# Reading a nanobody interface with an Rrf2 regulator

The target is an Rrf2 family transcriptional regulator from unclassified Chloroflexota, and the binder is a 112-residue nanobody. All structures and binding changes here are computed, and none is confirmed by measurement.

Target: MRISTKGEYGIRAMLDLAHHYGEGYIQSSDIAERHQIPENYLCQLLITLRKAGLIRSRRGPQGGHMLSRPPEQISMAAVVIALEGPVAPMSCAQEGIVHDCHLGEACAVREVWLQITEATEKILEETSFRSLLQREKEGLAIRN

Starting design: EVQLVESGGGLVQAGGSLRLSCVASGILIRDHILAWYRQPPGNERDWVATIETHVTYYADSVKGRFTVSRDNAKNTLYLQMNSLEPEDTATYYCWDLLNQIWGQGTLVTVSS

The predicted pose of the binder on its target:
């Protein structure tokens, strides 16, 4: 799995919304400024996250964005899959795909790709946005 | 070609139970992140429950009363709804995160 700029900026946006959970709707311009994300690009990421059911959005001067549910109920897996798609390194290692399996060379090598996919999914699923916020607090405390 | 079809909705009295099904075709749902949402009459679609490979999540309003599960052999997602309340009246939708597709919905009406 390879994380793109889309994934990186989207995770930063989700972390910002997690920090502000319970404070109402957050403007995209504020997120963009705090995290140094080009605002037009951020707006496209927020549309993707809203379609994935991970954020709620509201128009108007009192509008903006917020997490659709508490940070402890949003896994890093949900966000990564919404932004990047499948986490498998090869198409033949995607669980739940009915086709796209290569014969021969894929039999033995595919087993390795499946193991990597499963390990990646487990790490991402076990990592909630609540736990990411906690790790950030601990990292900042260590540096000071 | 890829479809999610909900069923099992209906009219039930408060305190009763229903089991919703969401059958997938054109994809295998094994190890997908799947969810149930509901849309009460005249309101926005609300999150109900999510099932991932190793964890499940529930909205506070349904926790302890609803159980999400899946049967990979039948390619089906389930929602067991117990101790139903009139506030649970809604159209219930299943959703697959990876493919970003919704089912067509099944109506649940809970009468007092």

Numbering is sequential along each chain, with no antibody scheme. In the starting design, binder I33 in CDR1 and W95, L97 and L98 in CDR3 cover a hydrophobic target patch spanning A52, A77, A78, I81, A82 and P86. CDR2 lies along target Q73, S75, K122 and E125, while CDR1 also approaches target E95 and G96.

Every edit is in the binder, and each variant is compared with its parent, the best design so far.

## The CDR1 and CDR2 loops

Does H32N impair binding to the target?

Result: Yes, predicted binding is impaired. H32 in CDR1 only grazes target E95 and G96, yet the variant has no reliable pose. Such light contacts do not explain the loss.

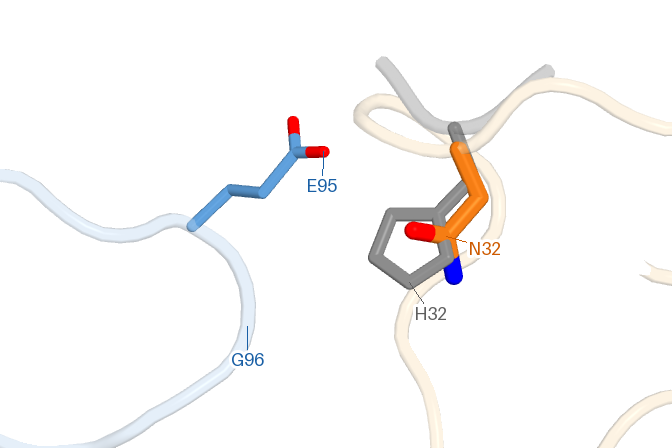
H32N beside target E95 and G96, with the old side chain gray, the new one orange and target residues blue. Only one of the repeated predictions is pictured each time, with dashes for its possible hydrogen bonds; the text goes by what most predictions agree on, which may be fewer bonds.

Does the Y57W variant retain less affinity than the parent?

Result: Yes, it is predicted to retain far less. Y57 in CDR2 rests against target Q73, and with tryptophan the complex cannot be placed confidently. The larger double ring may not fit.

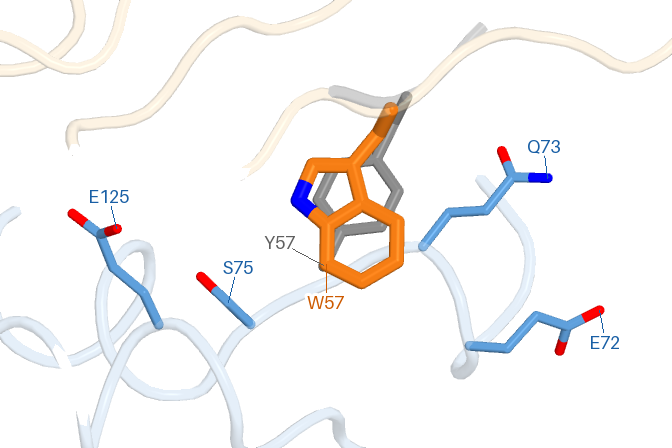
Y57W with target E72, Q73, S75 and E125.

Would the I33T, Y58N variant outcompete the parent?

Result: No, it is expected to lose by a wide margin. I33 packs against target A77, A78 and I81, while Y58 in CDR2 hydrogen-bonds to target Q73 through its backbone. The variant's pose is uncertain. Threonine may cover the greasy patch poorly, but either edit could be responsible.

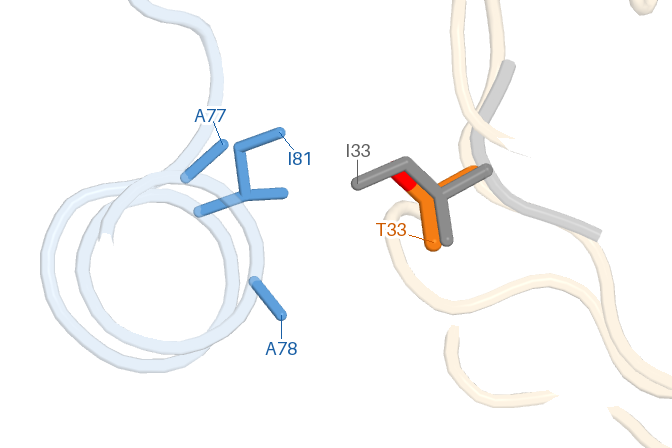
I33T with target A77, A78 and I81.

Would Y57N help or hurt the interaction?

Result: Hurt, by prediction. The ring that lies on target Q73 becomes a short polar amide, and no dependable pose emerges. Asparagine probably offers too little packing surface.

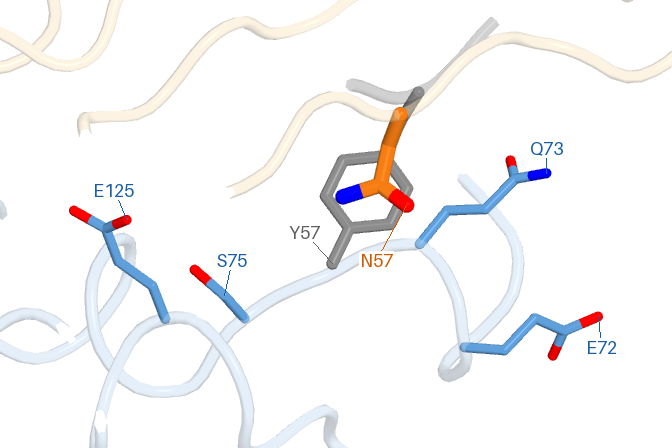
Y57N with target E72, Q73, S75 and E125.

## Near the target's glutamates

What is the expected affinity change for the H54Y variant?

Result: A large increase. H54 in CDR2 packs against target K122 and makes a backbone hydrogen bond to target E125. Tyrosine keeps both and also reaches target E121, probably because its larger ring covers more of these long side chains. Binder D31 and V55 gain packing on target E95 and E125, respectively. This variant becomes the parent.

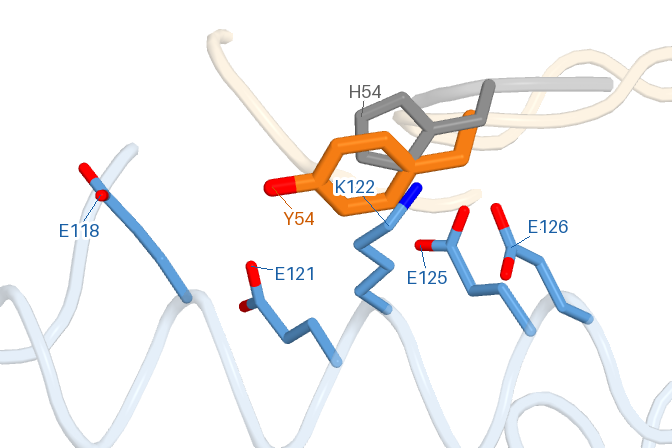
H54Y with target E118, E121, K122, E125 and E126.

Does the L28Q, D31N variant show enhanced affinity over the parent?

Result: Yes, predicted affinity is enhanced. In CDR1, L28 packs against target G96 and V98 and shares a backbone hydrogen bond with G96. D31 touches target E95, its negative charge close to both E95 and E121. Neither replacement keeps a steady contact, though binder Q100 gains one with target K51. Relief of charge repulsion may outweigh the lost packing, but this pair alone cannot establish that. Both edits carry forward.

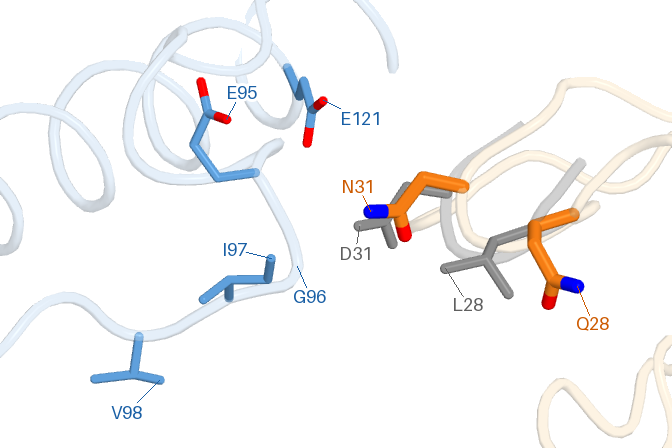
L28Q and D31N with target E95, G96, I97, V98 and E121.

Does T53D impair binding?

Result: Yes, predicted binding is severely impaired. T53 in CDR2 hydrogen-bonds to target E125 through both backbone and side chain, whereas the variant finds no trustworthy pose. Aspartate is probably repelled by target E121 and E125.

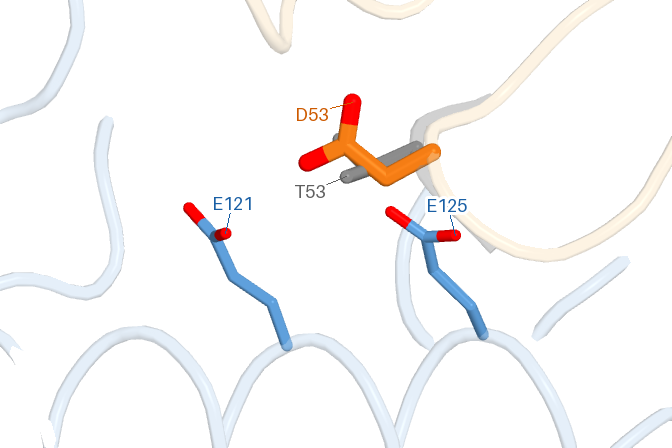
T53D with target E121 and E125.

## Around target Q73

Does the Y57F variant retain less affinity than the parent?

Result: No, it is predicted to hold more. In this parent, Y57 packs against target Q73 and S75 and hydrogen-bonds to the backbone of target E125. Phenylalanine loses that bond and keeps the packing. With tryptophan and asparagine both faring worse, a single aromatic ring seems to suit the site, though the contacts leave unclear why dropping the hydroxyl helps. Y57F joins the parent.

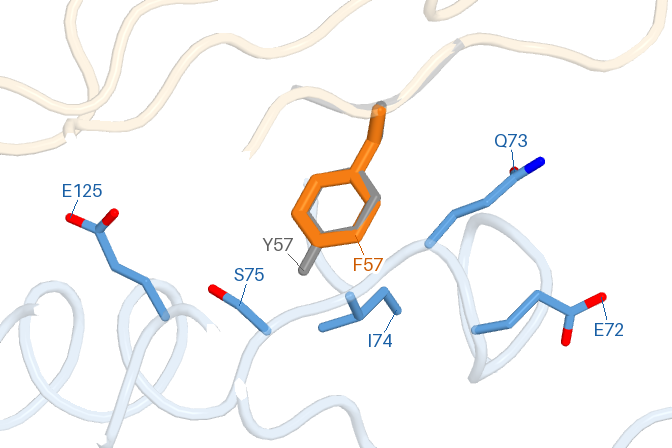
Y57F with target E72, Q73, I74, S75 and E125.

Would the A59S variant outcompete the parent?

Result: Plausibly not; the two look evenly matched in prediction. Alanine and serine at this CDR2 position both just brush target Q73, so the added hydroxyl seems to contribute little. The parent keeps A59.

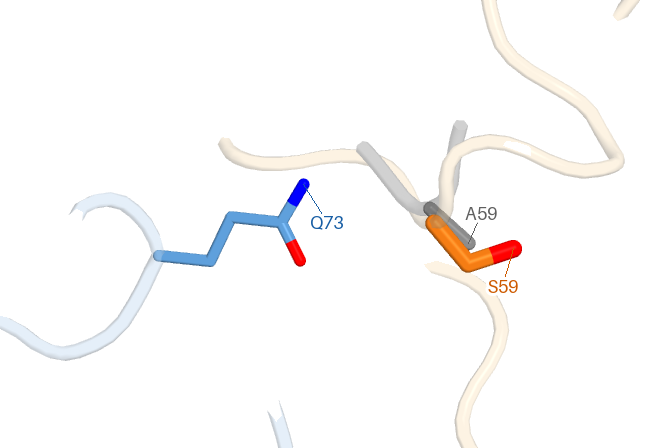
A59S with target Q73.

## The hydrophobic patch and its surroundings

Would L97N help or hurt the interaction?

Result: Hurt, and the predicted loss is large. L97 in CDR3 packs against target A52, A78 and I81. Asparagine trades this for a hydrogen bond to the backbone of A78, and binder I33 loses touch with target I81. Binder D46 gains a salt bridge with target R56, but the new polar contacts apparently cannot replace the nonpolar packing.

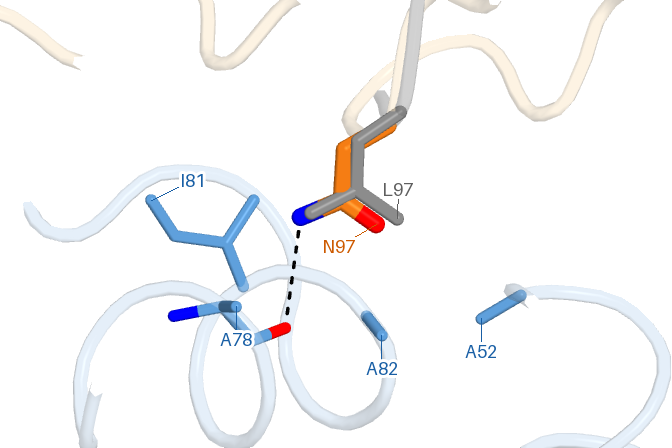
L97N with target A52, A78, I81 and A82.

What is the expected affinity change for the I33E, F57H variant?

Result: A large decrease. I33 covers target A77, A78 and I81, and F57 lies on target Q73 and S75; with both replaced, the pose is unresolved. Burying a charge in the patch is probably costly, and histidine makes the ring at 57 more polar, but their effects cannot be separated.

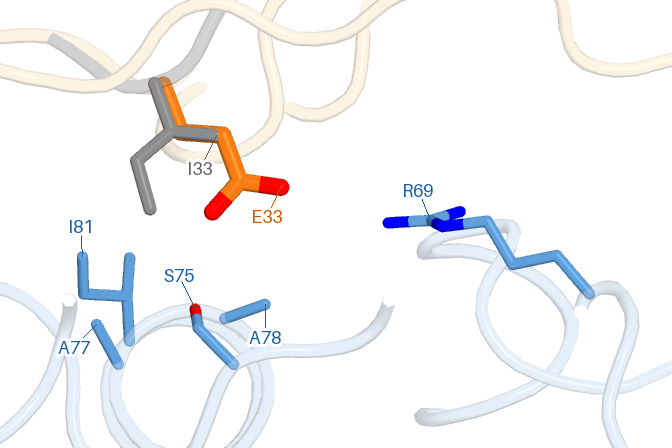
I33E with target R69, S75, A77, A78 and I81.

Does the Q28L variant show enhanced affinity over the parent?

Result: No, predicted affinity is comparable. Q28 skims target G96, and restoring leucine restores packing there without evident benefit. This suggests that D31N supplies most of the earlier pair's gain. The parent keeps Q28.

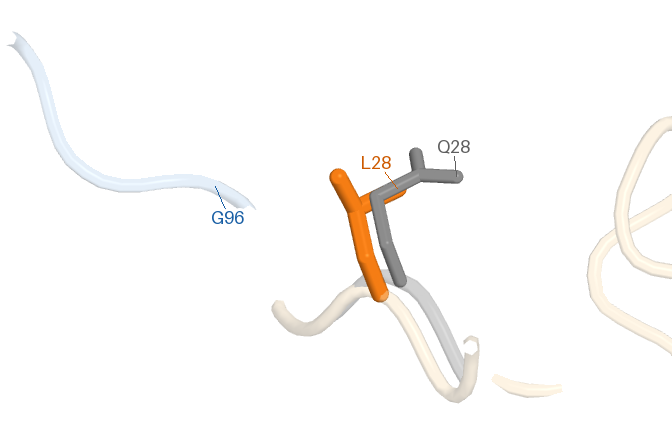
Q28L with target G96.

Do F57L and L98R together impair binding?

Result: Yes, modelled binding is impaired. F57 packs against target Q73 and S75, whereas leucine only grazes target E72 and Q73. L98 in CDR3 covers target I81, G85 and P86, of which arginine keeps just P86. Both edits reduce packing, so either or both may account for the loss.

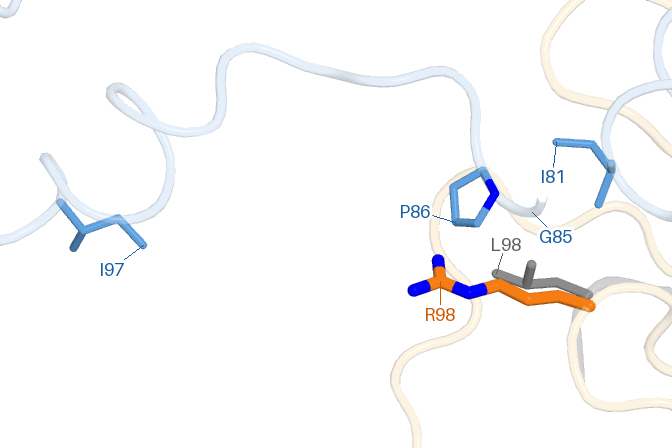
L98R with target I81, G85, P86 and I97.

Does the L97G variant retain less affinity than the parent?

Result: Yes, far less is predicted. Glycine has no side chain to cover target A52, A78 and I81 and makes no lasting contact. Neighboring binder L98 also loses target I81. Like L97N, this points to a need for hydrophobic bulk that also supports nearby packing.

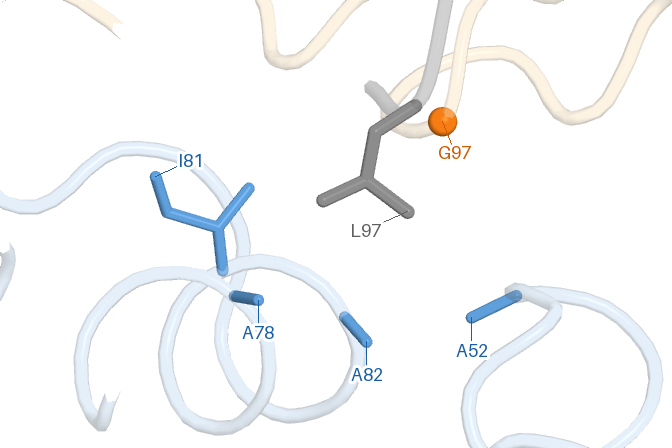
L97G with target A52, A78, I81 and A82.

## Polar contacts of CDR1 and CDR2

Would the N31H, T53R variant outcompete the parent?

Result: Plausibly not; they are predicted to be evenly matched. H31, like N31, only brushes target E95. R53 gives up threonine's side-chain hydrogen bond to target E125, keeps the backbone bond, packs against target E118 and forms salt bridges with target E95, E118 and E121. The cost of stripping water from these charges may cancel the gain, or the edits may offset each other. Neither is kept.

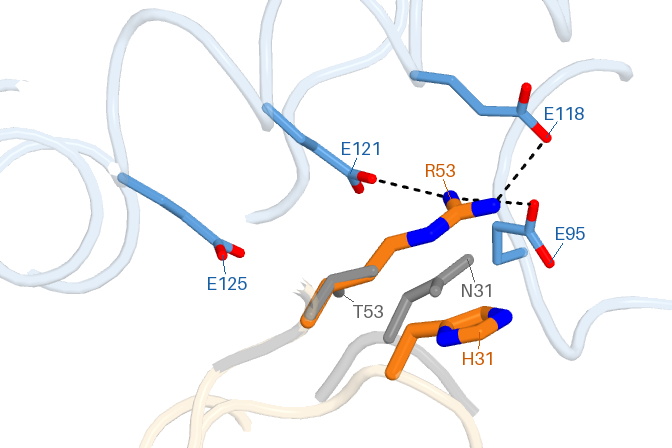
N31H and T53R with target E95, E118, E121 and E125.

Would T53H help or hurt the interaction?

Result: Neither, really, according to the prediction. Histidine keeps the backbone bond to target E125 and moves the side-chain hydrogen bond from E125 to target E121, apparently an even exchange. T53 stays.

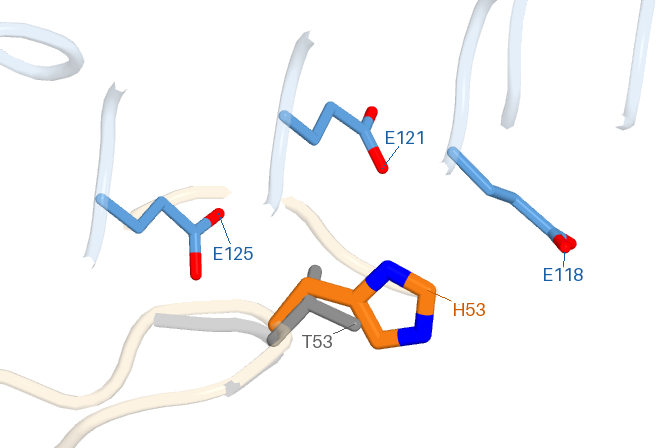
T53H with target E118, E121 and E125.

What is the expected affinity change for the Y58Q variant?

Result: None to speak of. The backbone hydrogen bond to target Q73 survives, and binder N31 gains a hydrogen bond to target E95. The ring at 58 seems dispensable. That casts suspicion on I33T in the earlier pair, although Y58N itself is never tested alone. The parent keeps Y58.

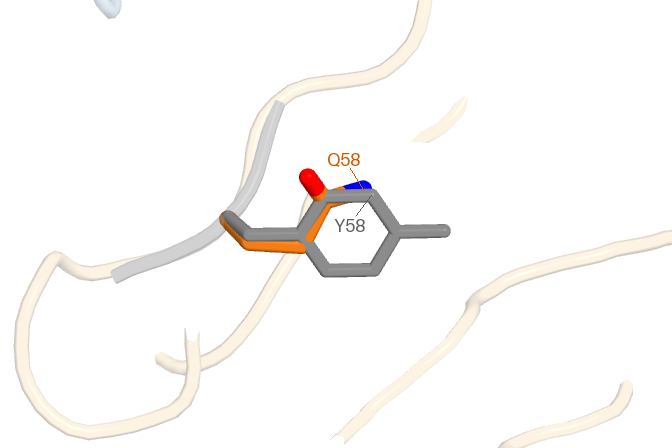
Y58Q, with no target residue close enough to be drawn.

## What this target wants

The best design carries L28Q, D31N, H54Y and Y57F. It is predicted to bind far better than the starting design, with a confidently modelled interface.

Final design: EVQLVESGGGLVQAGGSLRLSCVASGIQIRNHILAWYRQPPGNERDWVATIETYVTFYADSVKGRFTVSRDNAKNTLYLQMNSLEPEDTATYYCWDLLNQIWGQGTLVTVSS

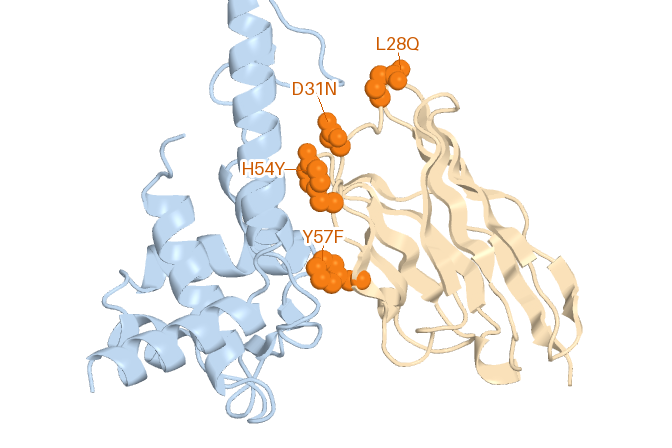
The whole final complex, with the target pale blue, the binder pale orange and side chains that differ from the start as orange spheres.

The predictions favor hydrophobic side chains over the target patch around A78 and I81. The evidence is clearest for binder L97, where asparagine and glycine both cost heavily. Binder I33 and L98 also look worth keeping, although each is changed only alongside another edit.

In CDR2, the predictions favor tyrosine at 54, against target E121 and K122, and phenylalanine at 57, against target Q73 and S75. Tryptophan and asparagine at 57 are disfavored, as is replacing binder H32 with asparagine.

Near target E95, E121 and E125, they favor avoiding acidic side chains at binder 53 and probably 31. Position 53 accepts threonine, histidine and, in a paired edit, arginine, all of which keep the backbone bond to E125. Binder positions 28, 58 and 59 tolerate the single edits tried, and extra hydrogen bonds or salt bridges do not by themselves ensure stronger predicted binding.